# Substitutions in an antibody Fv modelled against a Lachnospiraceae lysozyme

The target was a lysozyme from Lachnospiraceae, possibly a single domain of it.

Target sequence: MIDVRRAVIKLDGFAEDDAEDIRRCLMTLYSVRVGEQPLDRDFGIDNSFLDRPVNIAKNLFALEVIEKTKKYEKRAEVDKVEYEFQKTGQMIPIIYLKKRGDEA

Starting Fv, with heavy (H:) and light (L:) chains each numbered sequentially and target residues left unprefixed: VH: EVQLVQSGAEVKKPGESLKISCKGSGYTFTDYDISWVRQMPGKGLEWMGFIYPKLIVINYAPSFQGQVTISADKSISTAYLQWSSLKASDTAMYYCAREIDDDDAGSLDSWGQGTLVTVSS VL: DIQMTQSPSSLSASVGDRVTITCRASQSIRNYLAWYQQKPGKAPKLLIYAASSLQSGVPSRFSGSGSGTDFTLTISSLQPEDFATYYCQQNGILPMTFGQGTKVEIK

All structures and effects on binding were computed, and none was measured experimentally.

## H:D101L

In the starting design, which served as the first reference, H:Asp101 of CDR-H3 made no steady contact with the target. Its substitution by leucine raised predicted affinity, and the variant became the reference. H:Leu101 packed against Asn55 in the target's helix, while a hydrogen bond from the backbone of L:Asn91 to that residue was lost. The gain may have come from removing a carboxylate that had no partner on the target, from the added packing, or from both.

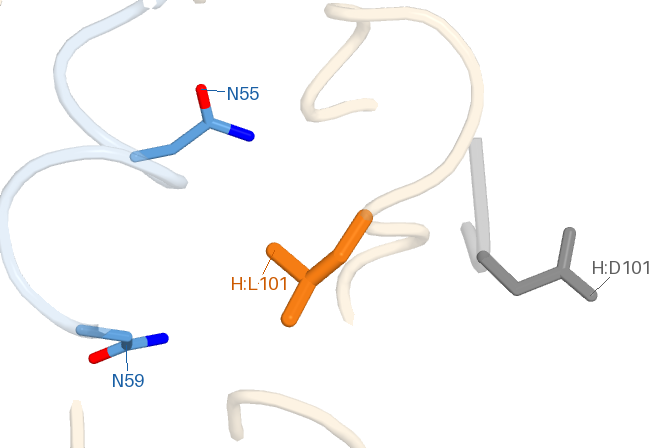
H:D101L is shown near target Asn55 and Asn59, with the old binder laid onto the new pose, the old side chain in gray, the new one in orange and target residues in blue. In every panel, a dashed line is a polar contact in that particular model; the discussion ignores those that don't recur across predictions.

## H:L101V + L:L94N

H:Leu101 lay against Asn55, and L:Leu94 of CDR-L3 against Val54, Phe85 and Met91. Changing them to valine and asparagine, respectively, was strongly disfavored by the calculation. H:Val101 packed on target Ile56 instead of Asn55, and L:Asn94 kept Val54 and Phe85 but lost Met91. A polar amide probably suited this hydrophobic patch poorly, although the valine may have shared in the loss.

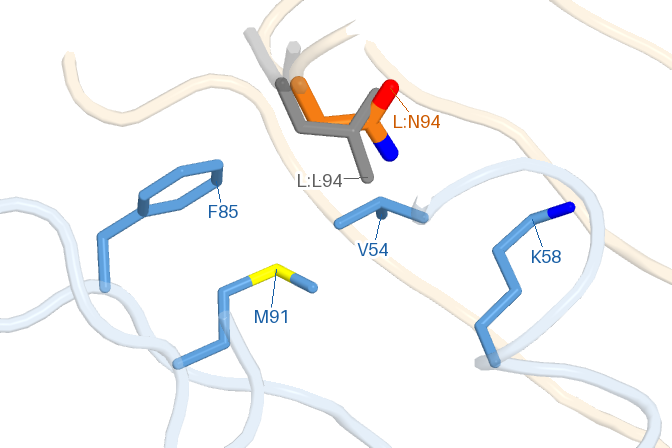
L:L94N is shown with target Val54, Lys58, Phe85 and Met91.

## H:D33G + H:L101Q

H:Asp33 of CDR-H1 formed a salt bridge with Lys58 and a hydrogen bond with target Asn59, while H:Leu101 packed on Asn55. With glycine and glutamine in their places, predicted affinity fell sharply. The variant could not be positioned reliably on the target, so its contacts were unknown. Glycine has no side chain to pair with the lysine, which is a plausible cause, but the two substitutions were not separated.

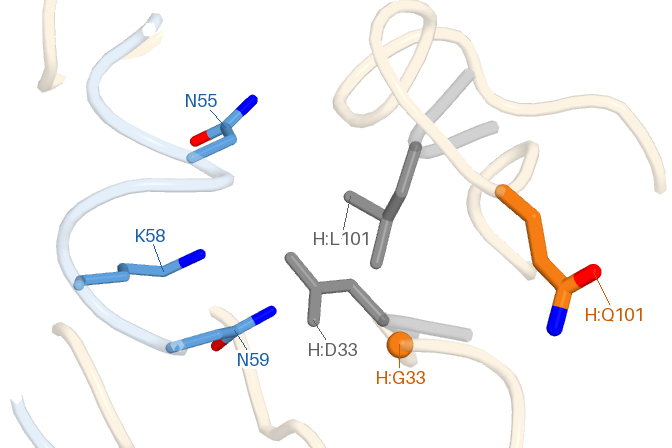
H:D33G and H:L101Q are shown with target Asn55, Lys58 and Asn59.

## H:I58N

The backbone of H:Ile58 in CDR-H2 was hydrogen-bonded to the backbones of Val81 and Tyr83, in a strand of the target. Asparagine here produced a large predicted loss and left the binding mode uncertain. Although asparagine has the same backbone groups, β-branched isoleucine more readily adopts an extended conformation. The substitution may therefore have loosened the strand pairing, besides removing nonpolar surface.

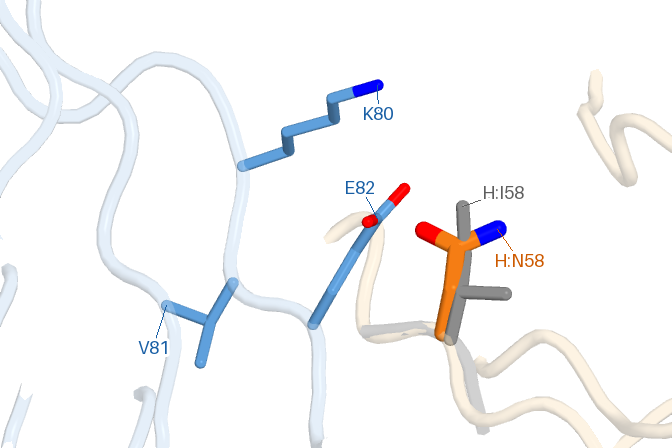
H:I58N is shown with target Lys80, Val81 and Glu82.

## L:L94V

L:Leu94, which packed on Val54, Phe85 and Met91, was shortened to valine. This was predicted to weaken binding. L:Val94 still touched the same residues, while H:Ile58 gained packing on Glu82 and H:Leu101 lost it on Asn55. The shorter side chain perhaps filled the patch less well. Together with the asparagine variant, this suggested that both size and hydrophobicity mattered at this position.

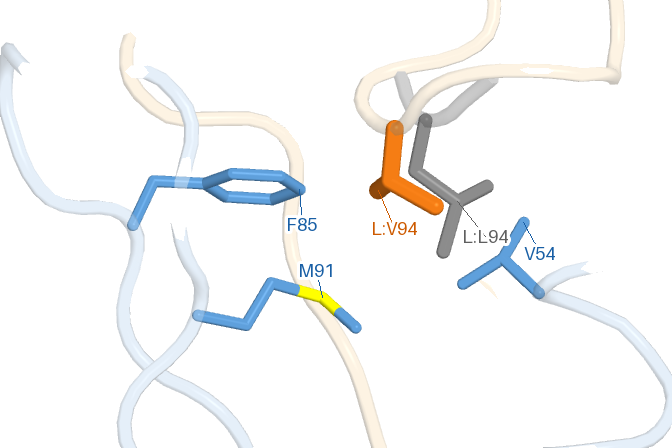
L:L94V is shown with target Val54, Phe85 and Met91.

## H:F50Y + H:G106S

H:Phe50 of CDR-H2 packed on Lys58, and H:Gly106 of CDR-H3 only grazed Asn55. Introducing tyrosine and serine was predicted to destabilize the complex substantially. H:Tyr50 remained on Lys58, and H:Ser106 formed a hydrogen bond with Asn55. The L:Asn91 bond to Asn55 returned and H:Ile58 packed on Glu82, but H:Leu101 left Asn55. These contacts did not account for so large a loss. Burial of the tyrosine hydroxyl was one possible cost that the new hydrogen bonds did not offset.

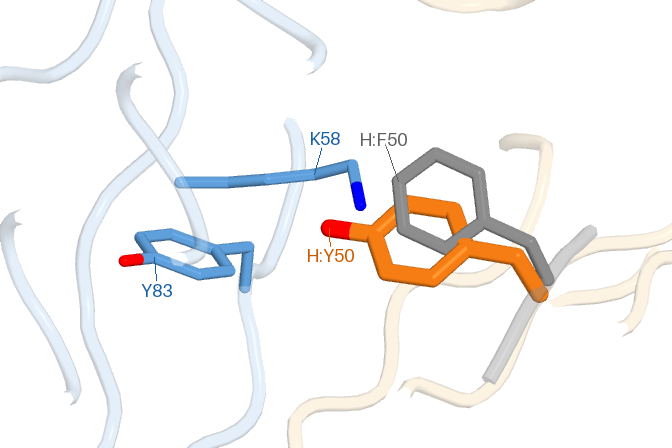
H:F50Y is shown with target Lys58 and Tyr83.

## H:D33Q + H:Y52L

H:Asp33, the partner of target Lys58 and Asn59, was changed to glutamine, and H:Tyr52, which packed on the same asparagine, to leucine. The calculation strongly disfavored the pair and gave no dependable model of the complex. Glutamine can form hydrogen bonds but not a salt bridge, and leucine lacks the flat face of an aromatic ring. Either change could have undermined the contact with the target's helix.

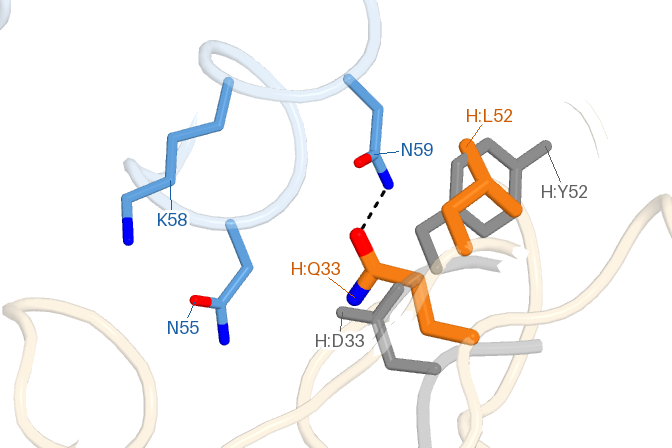
H:D33Q and H:Y52L are shown with target Asn55, Lys58 and Asn59.

## H:L55W + H:I58S

In CDR-H2, H:Leu55 rested on the helical residues Ala62, Leu63 and Ile66, and H:Ile58 paired through its backbone with Val81 and Tyr83. A large predicted loss followed their substitution by tryptophan and serine, and the variant's placement was unresolved. Tryptophan may have been too bulky for the helix surface. However, serine, like the earlier asparagine, put a small polar residue at H:58, which might have been sufficient alone.

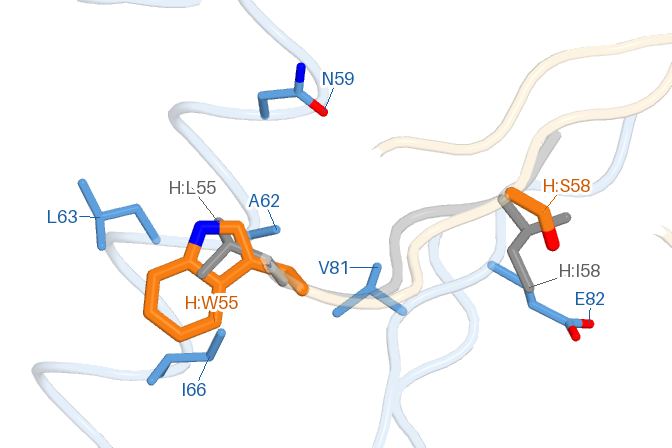
H:L55W and H:I58S are shown with target Asn59, Ala62, Leu63, Ile66, Val81 and Glu82, with the variant laid onto the earlier design's pose.

## H:V57I + L:Y32H

H:Val57 of CDR-H2 packed on Tyr83, and L:Tyr32 of CDR-L1 on Pro53 in a target loop. Predicted affinity dropped steeply when they became isoleucine and histidine. No trustworthy pose emerged to show why. The extra carbon of isoleucine may have crowded the space between the target's helix and strand, or the smaller, more polar histidine ring may have covered the proline less well.

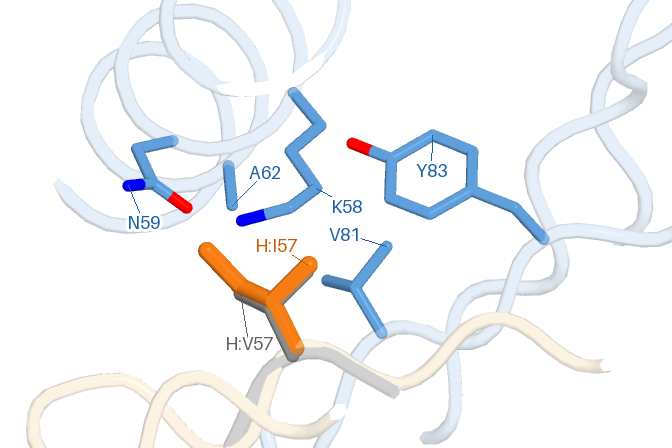
H:V57I is shown with target Lys58, Asn59, Ala62, Val81 and Tyr83.

## H:D33G + H:N59D

This variant combined glycine at H:Asp33, the partner of target Lys58 and Asn59, with aspartate at H:Asn59, which packed on Tyr83 and hydrogen-bonded to its backbone. Binding was predicted to weaken greatly, and the complex could not be modelled with confidence. Aspartate cannot donate a side-chain hydrogen bond as asparagine can, and it would bring a charge next to an aromatic residue. Every variant lacking H:Asp33 had incurred a large predicted loss, which pointed to the salt bridge, though each also carried another substitution.

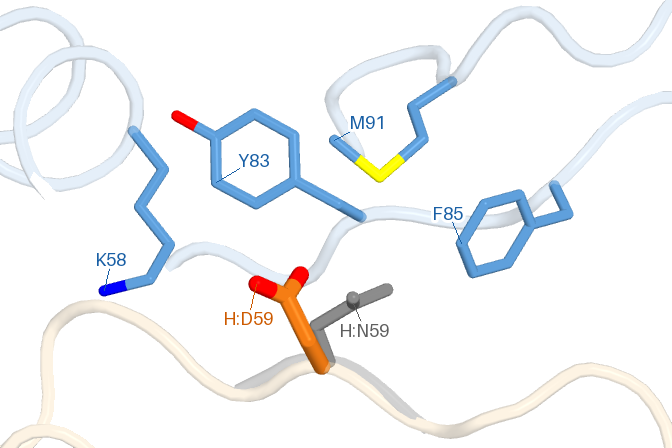
H:N59D is shown with target Lys58, Tyr83, Phe85 and Met91, with the variant laid onto the earlier design's pose.

## H:Y52W + H:D104E

H:Tyr52 packed on target Asn59, whereas H:Asp104 of CDR-H3 had no persistent target contact. Enlarging them to tryptophan and glutamate gave a large predicted loss. H:Trp52 stayed on Asn59, and H:Glu104 likewise found no steady partner. Nearby, Ala62 exchanged its contact with H:Leu55 for one with H:Val57, and H:Leu101 lost Asn55. The larger ring may have shifted CDR-H2 on the helix, although an effect of the glutamate could not be excluded.

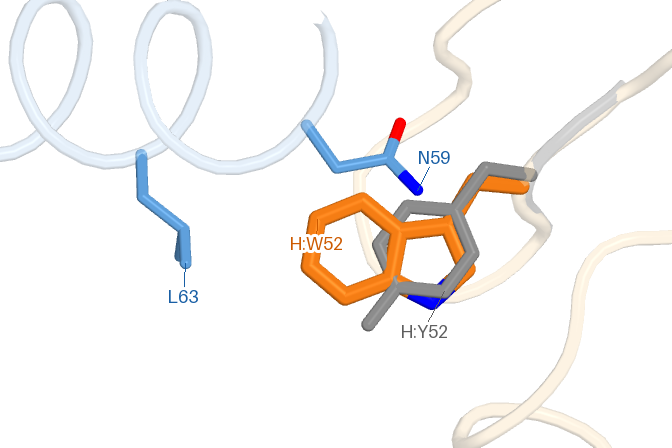
H:Y52W is shown with target Asn59 and Leu63.

## L:I93M

L:Ile93 of CDR-L3 made only marginal contact with Val54. Methionine at this position was disfavored by the calculation. It touched Val54 just as lightly, while the L:Asn91 hydrogen bond to Asn55 reappeared and H:Leu101 lost its packing there. The longer, more flexible side chain apparently gained nothing, but the contacts offered no clear reason for the decline.

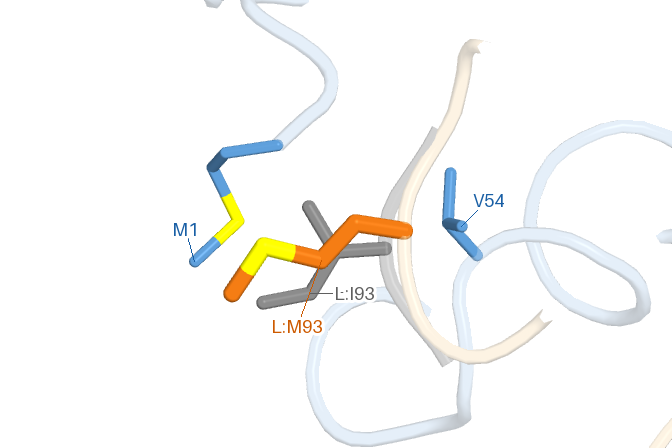
L:I93M is shown with target Met1 and Val54.

## H:I56T + H:E99Q

H:Ile56 of CDR-H2 packed on Lys80 and shared a backbone hydrogen bond with Val81, and H:Glu99 of CDR-H3 lightly touched Asn55. Threonine and glutamine at these positions were predicted to stabilize the complex, and both were carried into the new reference. H:Thr56 preserved the isoleucine's contacts, and H:Gln99 formed a hydrogen bond with Asn55. H:Leu101 no longer packed on Asn55, so that contact appeared dispensable.

Threonine retains β-branching while offering a more polar surface beside the lysine, and glutamine replaces a charge with an amide able to donate and accept hydrogen bonds. Either could have contributed to the gain.

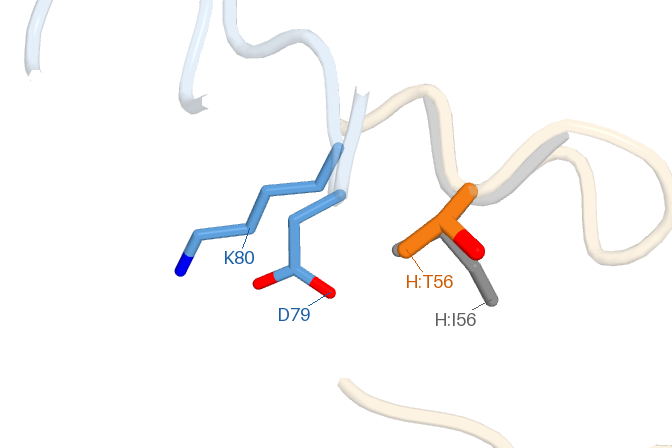
H:I56T is shown with target Asp79 and Lys80.

## H:G106L + L:I93D

H:Gly106 scarcely reached Asn55, and in the current reference L:Ile93 packed on Met1. Leucine and aspartate, respectively, raised predicted affinity, making this variant the reference. H:Leu106 packed on target Ile56, whereas L:Asp93 only brushed Met1 and Val54. The backbone of neighboring L:Gly92 gained hydrogen bonds to the backbones of Val54 and Asn55, and L:Leu94 gained Asn55 while losing Phe85.

The leucine probably covered exposed hydrophobic surface, and the aspartate may have let CDR-L3 settle against the start of the helix, where backbone amides are free to form hydrogen bonds. Neither substitution was examined alone.

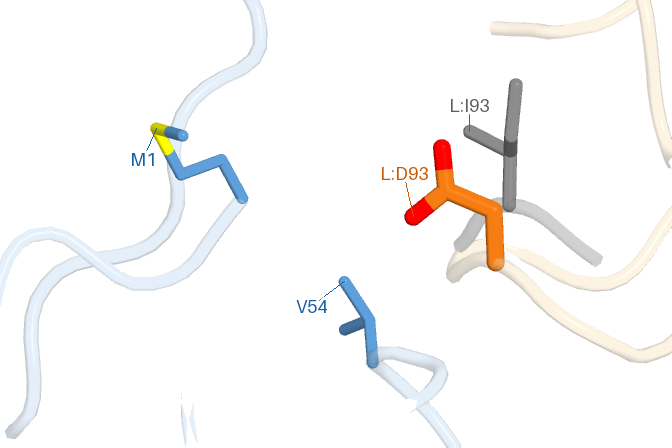
L:I93D is shown with target Met1 and Val54.

## H:T56D + H:D103L

H:Thr56 packed on Lys80 and bonded through its backbone to Val81, while H:Asp103 of CDR-H3 formed a salt bridge with Arg52. Converting the former to aspartate and the latter to leucine was predicted to weaken binding markedly, and the reference was retained. H:Asp56 kept the threonine's contacts but formed no salt bridge with Lys80. H:Leu103 packed on target Pro53 and Ile56, and H:Leu106 also reached Pro53. Meanwhile, L:Gly92 lost its bond to Asn55 and L:Leu94 its packing on Lys58.

The added packing probably did not compensate for the lost Arg52 salt bridge, though the low strand propensity of aspartate at H:56 may also have contributed.

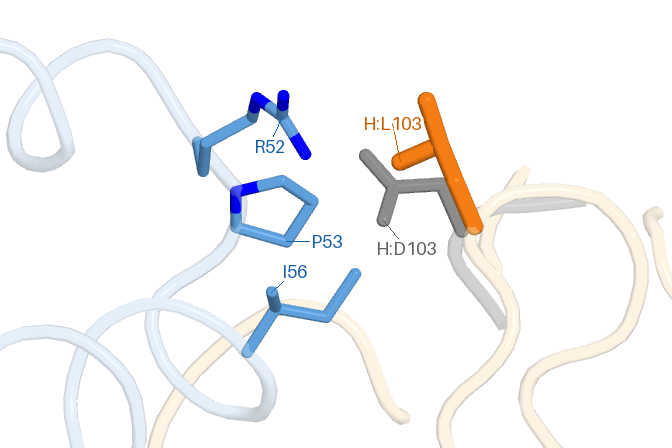
H:D103L is shown with target Arg52, Pro53 and Ile56.

## The resulting design and what the predictions favored

The best design overall carried H:I56T + H:E99Q + H:D101L + H:G106L + L:I93D. Its predicted affinity was far above that of the starting Fv, and its interface was modelled with confidence.

Final Fv: VH: EVQLVQSGAEVKKPGESLKISCKGSGYTFTDYDISWVRQMPGKGLEWMGFIYPKLTVINYAPSFQGQVTISADKSISTAYLQWSSLKASDTAMYYCARQILDDDALSLDSWGQGTLVTVSS VL: DIQMTQSPSSLSASVGDRVTITCRASQSIRNYLAWYQQKPGKAPKLLIYAASSLQSGVPSRFSGSGSGTDFTLTISSLQPEDFATYYCQQNGDLPMTFGQGTKVEIK

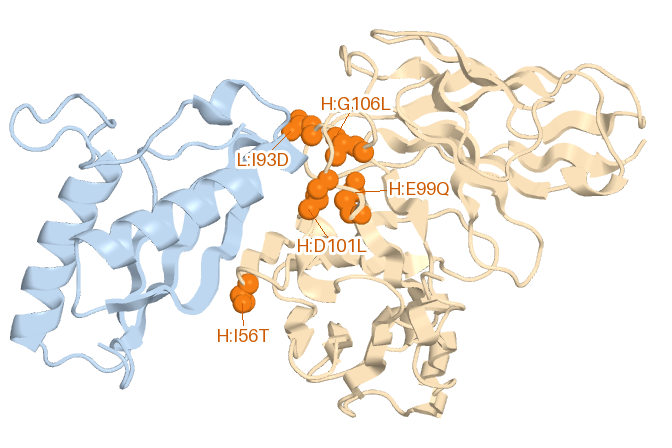
The whole final complex is shown with the target in pale blue, the binder in pale orange and the side chains that differ from the start as orange spheres.

Along the target's helix, the predictions favored acidic partners for the basic residues, with H:Asp33 at Lys58 and H:Asp103 at Arg52 in the preceding loop. Aromatic rings flanked these pairs: H:Phe50 on Lys58, H:Tyr52 on target Asn59 and L:Tyr32 on Pro53. Leucines suited the nonpolar surfaces, with H:Leu55 on Ala62, Leu63 and Ile66, H:Leu106 on target Ile56, and L:Leu94 on Val54 and Met91. Around Asn55, the favored designs had uncharged residues at H:99 and H:101, although neither kept a prominent contact in the final model. The backbones of L:Asn91 and L:Gly92 supplied hydrogen bonds there, with aspartate accepted at L:93.

Along the target's strand, the predictions favored β-branched residues at H:56 to H:58, which paired through the backbone with Val81 and Tyr83. H:Asn59 added a hydrogen bond to the Tyr83 backbone, and H:Pro62 and L:Pro95 packed on Phe85.

The clearest changes to avoid, each disfavored on its own, were asparagine at H:58, the shorter valine at L:94 and methionine at L:93. Evidence from paired substitutions also argued against removing either salt bridge, placing aspartate at H:56 or H:59, or enlarging H:50, H:52, H:55 or H:57.